Fitting a minibinder to a sugar transporter subunit

The target is subunit IIA of a PTS sugar transporter from Enterococcus, or possibly one domain of it. Its site combines helices, short strands and loops, and mixes nonpolar and charged side chains.

Target sequence: MNEILTEDNVFLELPFSKKSELFKYLIKSDATRSVNNWVQTLKDVLKRESELSTGFVKGIAIPHGISSGVTKAAVIIGKLKNPIDWETIDGQSVNLVFLILSPKESKDQTHLKILAKIAEQLADEDVIEKIIKADSADQIINLLKEEI

Starting sequence of the 94-residue binder: VRRERLRERLLKELFRGMRRFARALRRYTENEDISPEDLKREFKDLQNENIKRFRRIFDDVRDDDDDDDDDDDRDIIRLVFRAVKLFFSIFRLL

A model of the two together, with the target as the first chain:
Amino acid sequence: MNEILTEDNVFLELPFSKKSELFKYLIKSDATRSVNNWVQTLKDVLKRESELSTGFVKGIAIPHGISSGVTKAAVIIGKLKNPIDWETIDGQSVNLVFLILSPKESKDQTHLKILAKIAEQLADEDVIEKIIKADSADQIINLLKEEI
Amino acid sequence: VRRERLRERLLKELFRGMRRFARALRRYTENEDISPEDLKREFKDLQNENIKRFRRIFDDVRDDDDDDDDDDDRDIIRLVFRAVKLFFSIFRLL
Repeated sequence: MNEILTEDNVFLELPFSKKSELFKYLIKSDATRSVNNWVQTLKDVLKRESELSTGFVKGIAIPHGISSGVTKAAVIIGKLKNPIDWETIDGQSVNLVFLILSPKESKDQTHLKILAKIAEQLADEDVIEKIIKADSADQIINLLKEEI
Repeated sequence: VRRERLRERLLKELFRGMRRFARALRRYTENEDISPEDLKREFKDLQNENIKRFRRIFDDVRDDDDDDDDDDDRDIIRLVFRAVKLFFSIFRLL
């Protein structure tokens, strides 16, 4: 978990105004080197997003995809300078994105541990408010790693 | 008013549903005796419970005899549908 939740996969002040530009940037910038075919990965993430929006609440979205272009699970976090118009559950535009990438075939439980931790934190409104207000990658990573 | 009250209750239930999923995942990652099939079954049961809870909330608000605005009903149905599908999407990552 700790190696997948690293400051190197947190990107702040992103200038993008479109989902596709944001997803492309995050996938290509993956510092954990979990992506060996970014074109296929981007296609799979965009396809998943088009099936049903991953916009959550309070400015957060959880785009994700299972792709043959992914060799190991990854979490890539993007915070936008300006919110993107995104169909969300509460109607709020998105300024914080948790992109979750999974390989098609996985024998270990690493992505489940990451998903469980992210789900725990995103189920807490106080934690969400702190993450949205965070000014550094270190702050965001520490909030995600905190014990319940 | 009706739309805001229903949205608030549905959002609160969304967070409760997320916590239930998160706890199920945590138990699975901490206990090697839980099979992937057991986890998938638990998620299915949790999803069915979420649908029932959302439906109860929807029915309670309708019984207040608020109005006949079909646009409000459609928006609420979309919200419930998106919440249910988001939880199911987490299941697909398994």

The binder's first helix lies along the target's Leu112 to Ala123 and reaches Phe56. Its third helix runs from the loop around the target's Ile89, past Leu52, to His64 and Ile66. All structures and binding effects here are model predictions, and experiments might show otherwise. Each round edits the best design so far, the baseline, and is compared with it. Edited positions always belong to the binder.

The first round puts lysine in place of Arg78 and isoleucine in place of Leu93. In silico, affinity is on par with the baseline. Neither residue at 78 holds a steady contact with the target. Ile93 keeps the target's His64 and Ile66, exchanges Leu115 for Ile100, and forms a backbone hydrogen bond to Ser102. The exchange appears roughly even, and neither edit is kept.

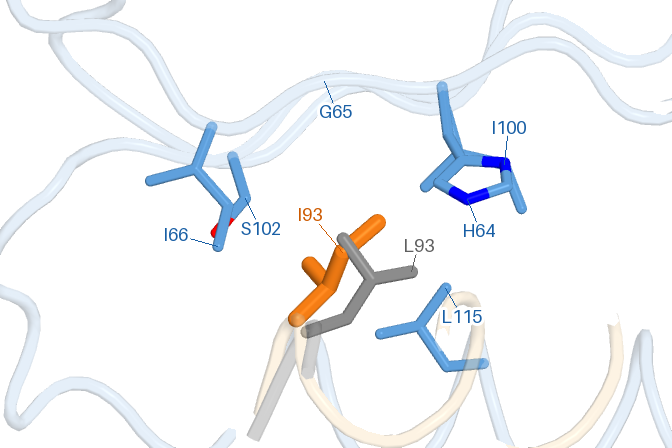
Isoleucine in place of Leu93, near His64, Ile66 and Ile100, with the old side chain gray, the new one orange and target residues blue. In every panel, a dashed line is a polar contact in that particular model; only those that persist from model to model count as bonds in the text.

With leucine in place of Phe15 and phenylalanine in place of Leu93, the binder gains predicted affinity. Leu15 retains the target's Phe56, Ala123 and Glu125 but lets go of Val57 and Ile128. Phe93 leaves Leu115 and spreads over His64, Ile66, Ile100 and Ser102, while the binder's Leu11 and Phe91 pick up Val57 and Leu115. A broad ring may cover these strands well, although the credit cannot be divided between the edits. Both enter the baseline.

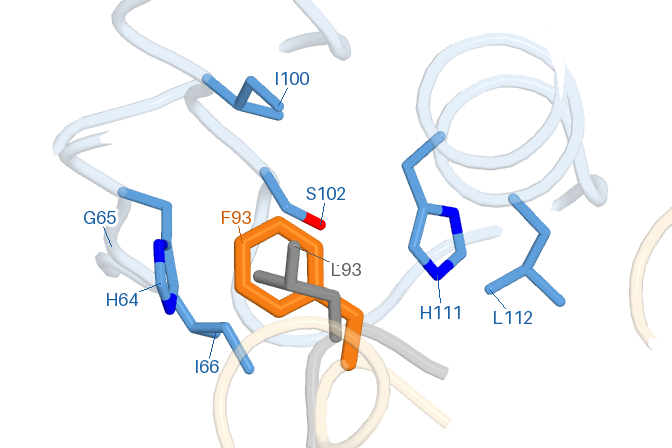
Phenylalanine in place of Leu93, with the target's His64, Ile66, Ile100 and Ser102.

Valine in place of Ala22, set against the baseline, is predicted to bind more weakly. Both side chains rest on the target's Ala119 and Glu120, so the contacts alone do not explain the loss. Possibly the branched valine crowds the meeting of two helices, or suits a helical backbone less well. Alanine stays.

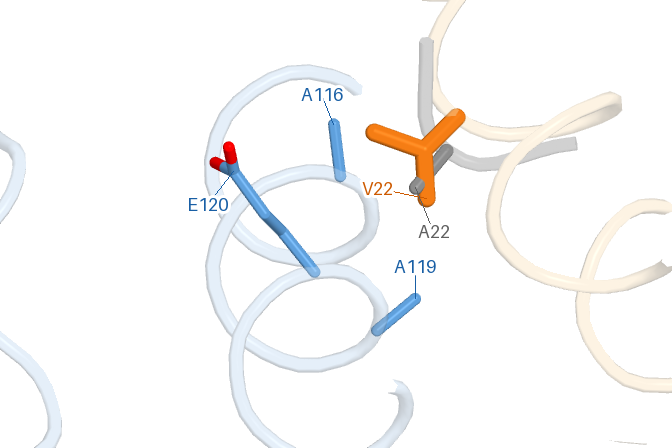
Valine in place of Ala22, facing the target's Ala116, Ala119 and Glu120.

Modelled binding after the next edit, tyrosine in place of Leu79, is improved. Leucine meets only the target's Ile89, whereas tyrosine extends to Asp90 as well. Elsewhere, the binder's Leu14 gains Val57, Leu15 gains Ile128, and Arg82 forms a hydrogen bond to the backbone of Thr88. The flat ring plausibly seats this end of the binder more firmly against the loop. Tyr79 is carried forward.

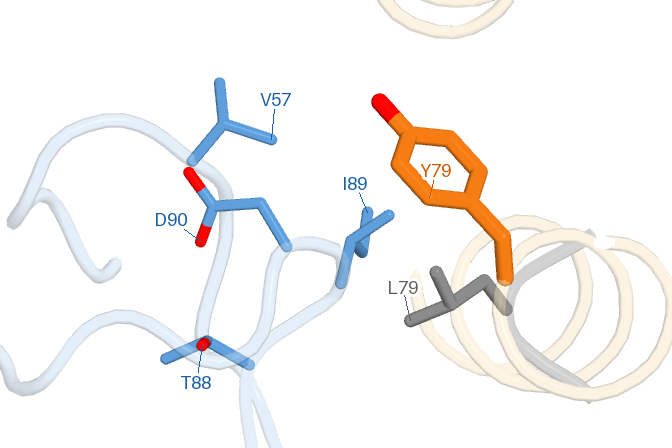
Tyrosine in place of Leu79, beside the target's Ile89 and Asp90.

With methionine in place of Leu15 and glutamine in place of Leu94, predicted binding falls sharply. Met15 trades the target's Ile128 for Phe56. Gln94 abandons Leu112 and turns to Lys104, touching it and hydrogen bonding to its backbone. The binder's Leu14 also loses Val57, and Arg82 loses Thr88 and Ile89. The new polar contact seems a poor substitute for nonpolar packing, but either edit could be responsible. Both are discarded.

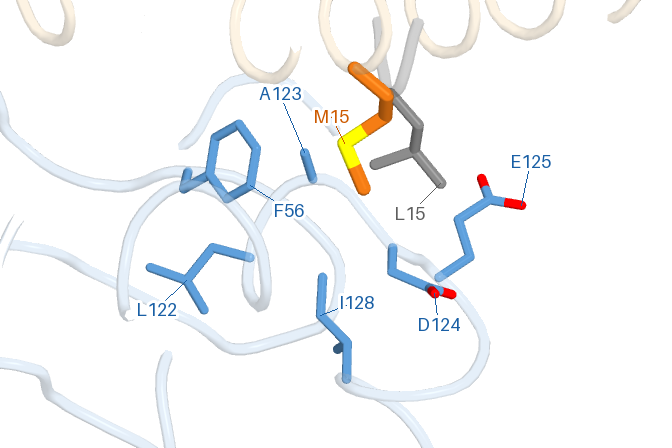
Methionine in place of Leu15, among the target's Phe56, Ala123, Glu125 and Ile128.

Arginine in place of Tyr79 gives a variant whose computed affinity declines relative to the baseline. Where tyrosine lies against the target's Ile89 and Asp90, arginine only grazes the stretch from Thr88 to Gly91, and makes no salt bridge with Asp90. The neighboring Arg82 of the binder also loses Thr88 and Ile89. This loop appears to favor a packing surface over a flexible charged chain, and tyrosine remains.

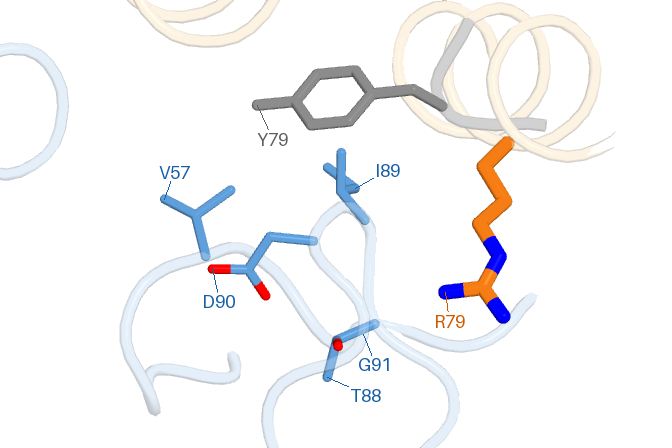
Arginine in place of Tyr79, along the target's Thr88, Ile89, Asp90 and Gly91.

The variant with histidine in place of Ser89 keeps its predicted affinity. Serine hydrogen bonds to the target's Arg48 and His64 through both side chain and backbone. Histidine retains only the backbone bond to Arg48, along with the packing on Leu52. The lost bonds may be worth little, or may be offset as the binder's Arg7 reaches the backbone of Asp90 and Phe91 reaches Ala119. The baseline is unchanged.

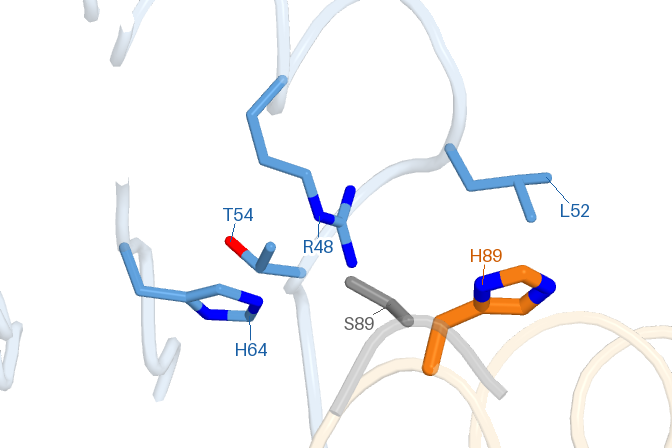
Histidine in place of Ser89, near the target's Arg48, Leu52 and His64.

Glutamate in place of Ala83 is far weaker than the baseline in the prediction. The alanine methyl group sits against the target's Ile89, while glutamate finds no steady partner. The binder's Tyr79 also loses Asp90, and Lys85 loses its salt bridge to Glu87. A larger, negative side chain probably cannot settle against a nonpolar residue flanked by acids, and so disturbs its neighbors. The edit is dropped.

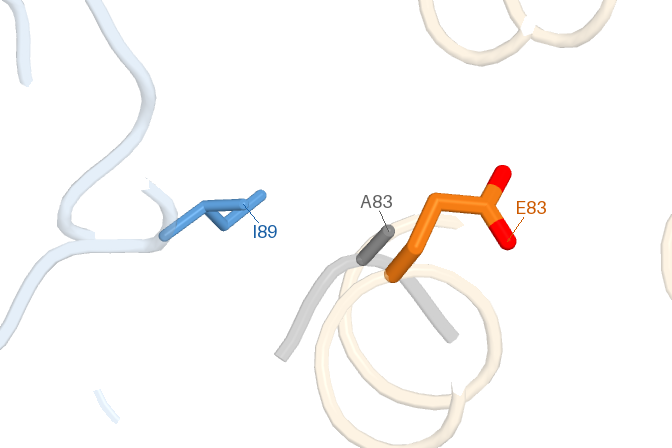
Glutamate in place of Ala83, opposite the target's Ile89.

Expected binding after an edit placing phenylalanine in place of Tyr28 is essentially unchanged. Either ring packs against the target's Leu112, which suggests that the hydroxyl contributes little in this baseline. Tyrosine is retained.

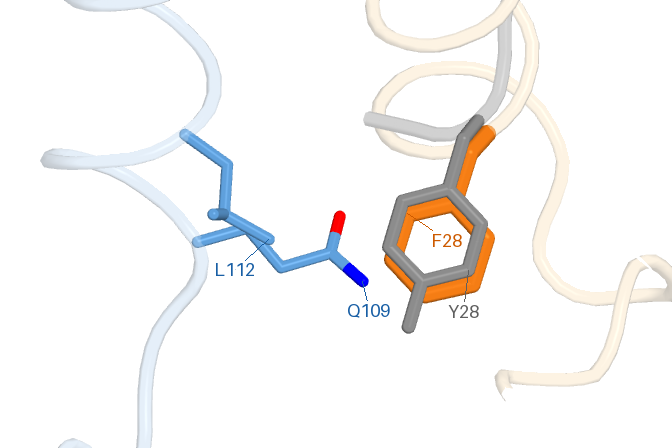
Phenylalanine in place of Tyr28, with the target's Gln109 and Leu112.

With leucine in place of Tyr79 and lysine in place of Arg92, modelled binding falls. Leu79 holds the target's Ile89 but not Asp90. Lys92 preserves the salt bridge to Glu51 and no longer lies against the like-charged Arg48. Undoing the earlier gain at 79 could account for the decline, so the effect of lysine itself is unresolved. Neither edit is adopted.

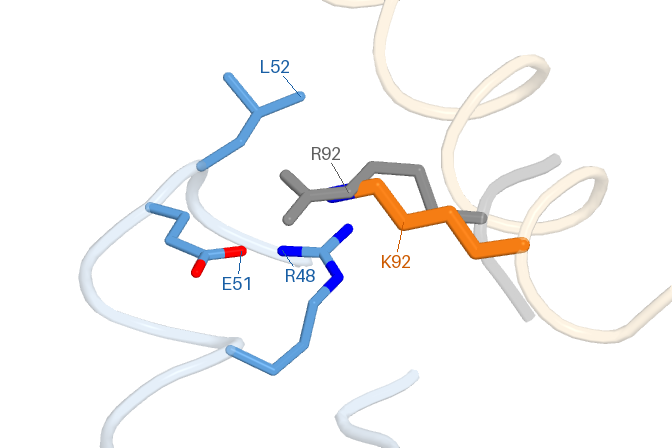
Lysine in place of Arg92, near the target's Arg48, Glu51 and Leu52.

Aspartate in place of Phe93 and alanine in place of Leu94 together lower computed affinity relative to the baseline. Phenylalanine covers the target's His64, Ile66, Ile100 and His111, of which aspartate keeps only Ile66. Ala94 no longer reaches Leu112. Both edits strip nonpolar surface from the binder's tip, a likely cause of the loss, though their shares are unknown. The baseline stands.

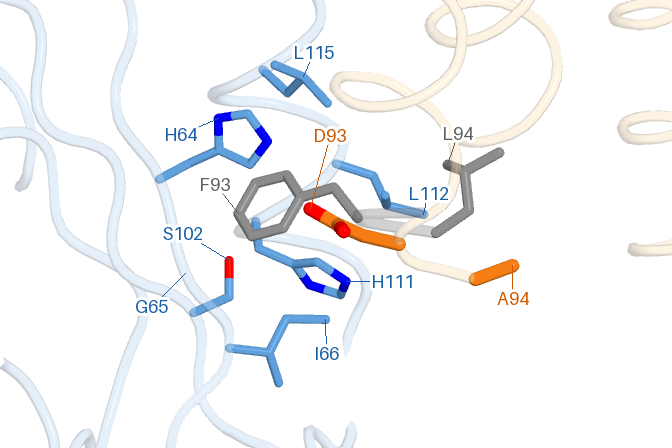
Aspartate in place of Phe93 and alanine in place of Leu94, with the target's His64, Ile66, His111 and Leu112.

The variant with phenylalanine in place of Leu86 gains predicted affinity. Leucine already touches the target's Thr54, Phe56 and Ile89, and the ring keeps these while adding Gly55 and Ile62. It appears to fill a largely nonpolar hollow more completely. Elsewhere, the binder's Tyr28 gains a hydrogen bond to Gln109, and Ser89 loses one to His64. Phe86 joins the baseline.

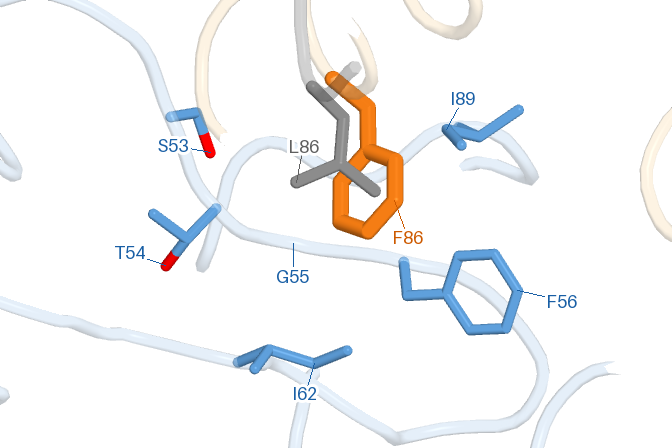
Phenylalanine in place of Leu86, among the target's Thr54, Gly55, Phe56, Ile62 and Ile89.

Leucine in place of Met18 is equivalent to the baseline in predicted strength. It preserves methionine's packing on the target's Phe56, Ala119 and Ala123 and adds Leu122. Either medium-sized nonpolar side chain seems to serve, and the added contact brings no evident benefit. Methionine stays.

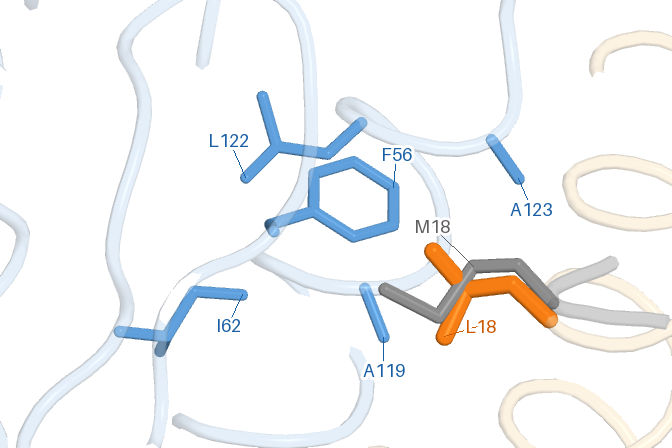
Leucine in place of Met18, with the target's Phe56, Ala119, Leu122 and Ala123.

Modelled binding after a paired change, leucine in place of Met18 and phenylalanine in place of Tyr79, is about unchanged. Leu18 again adds the target's Leu122. Phe79 keeps Ile89 but loses Asp90, and the binder's Leu14 loses Val57. Since Leu18 alone is neutral, the ring at 79 probably matters more than its hydroxyl or the contact with Asp90. Neither edit is carried forward.

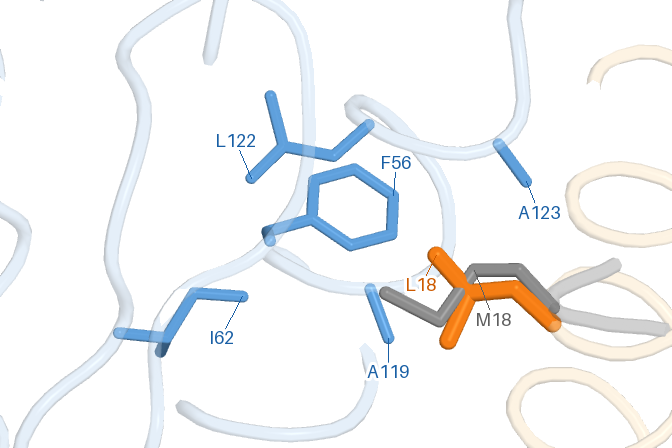
Leucine in place of Met18, one edit of the pair, near the target's Phe56, Ala119 and Leu122.

With asparagine in place of Lys85, expected binding stays level. Asparagine still touches the target's Leu52 but cannot maintain lysine's salt bridge to Glu87. That ion pair seems to add little, as is common where water competes for both charges. The baseline keeps lysine.

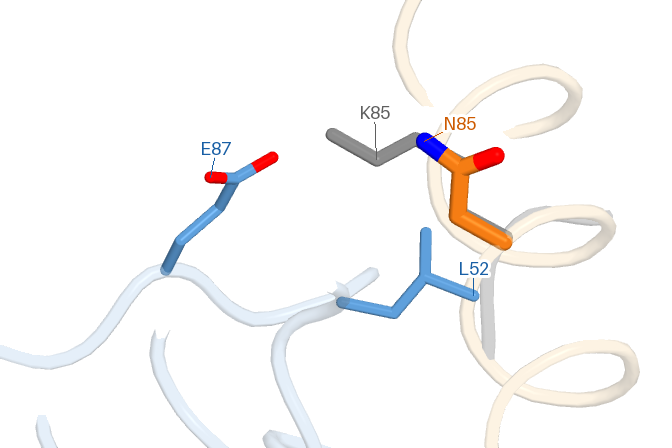
Asparagine in place of Lys85, with the target's Leu52 and Glu87.

Glutamate in place of Met18, combined with leucine in place of Tyr79, leaves computed affinity far below the baseline. Glu18 meets the same target residues as methionine, Phe56, Ala119 and Ala123, but brings a charge to these nonpolar neighbors. Leu79 gives up Asp90, and the binder's Leu14 and Leu15 lose Val57 and Ile128. Leucine at 79 has already fared worse than tyrosine, and the cost of removing water from a carboxylate probably deepens the loss. Both edits are set aside.

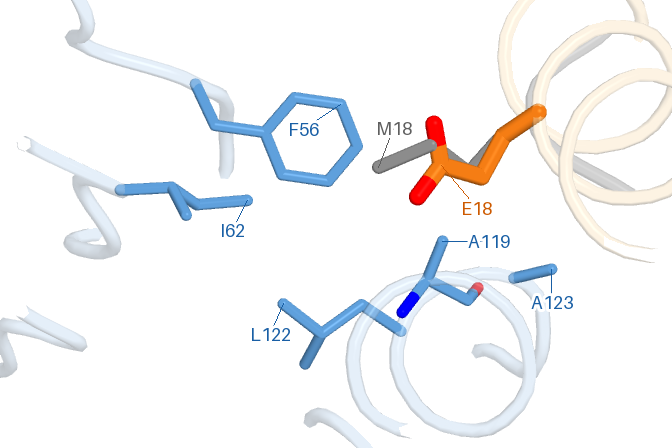
Glutamate in place of Met18, among the target's Phe56, Ala119 and Ala123.

The variant with arginine in place of Phe88 keeps its predicted affinity. Phenylalanine only brushes the target's Leu52, and arginine is similarly loose against Leu52 and Arg48. A position so peripheral can apparently tolerate very different chemistry. The edit is not kept.

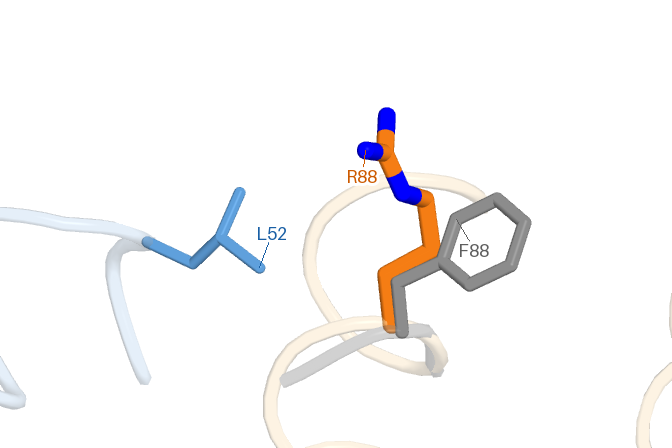
Arginine in place of Phe88, near the target's Leu52.

The best design overall carries leucine in place of Phe15, tyrosine in place of Leu79, and phenylalanine in place of both Leu86 and Leu93. It is predicted to bind far better than the starting design, and its interface is modelled with confidence.

Final sequence: VRRERLRERLLKELLRGMRRFARALRRYTENEDISPEDLKREFKDLQNENIKRFRRIFDDVRDDDDDDDDDDDRDIIRYVFRAVKFFFSIFRFL

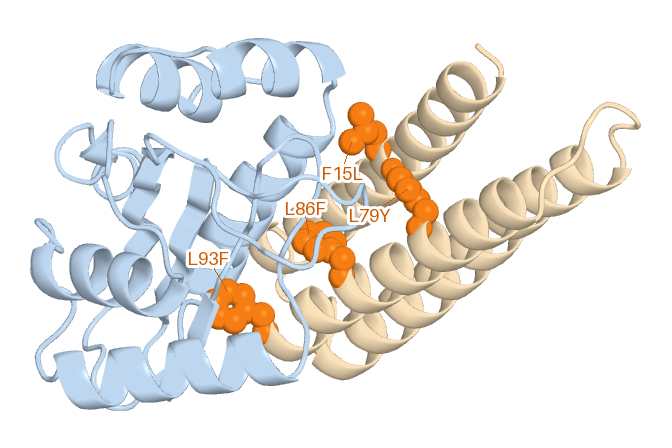
The whole final complex, with the target pale blue, the binder pale orange and side chains that differ from the start as orange spheres.

For this target, the predictions favor a broad nonpolar face with well-placed aromatic rings. The clearest cases are binder position 86, where phenylalanine fits beside the target's Phe56 and Ile62, and position 79, where tyrosine or apparently phenylalanine covers Ile89. Phenylalanine at 93, over His64, Ile66 and Ile100, and leucine at 15, against Ala123 and Ile128, are supported as a pair. Methionine or leucine suits 18, alanine suits 22 and 83, and leucine at 94 maintains the packing on Leu112.

Around this core, the binder's Arg26, Arg82 and Arg92 pair with the target's Glu120, Glu87 and Glu51, though none is tested alone. Positions 28, 85, 88 and 89 accept the substitutions tried with little predicted change. The predictions disfavor valine at 22, arginine at 79 and glutamate at 83. On the less direct evidence of paired edits, they also argue against acids at 18 and 93, and against exchanging Leu94 for a small or polar residue.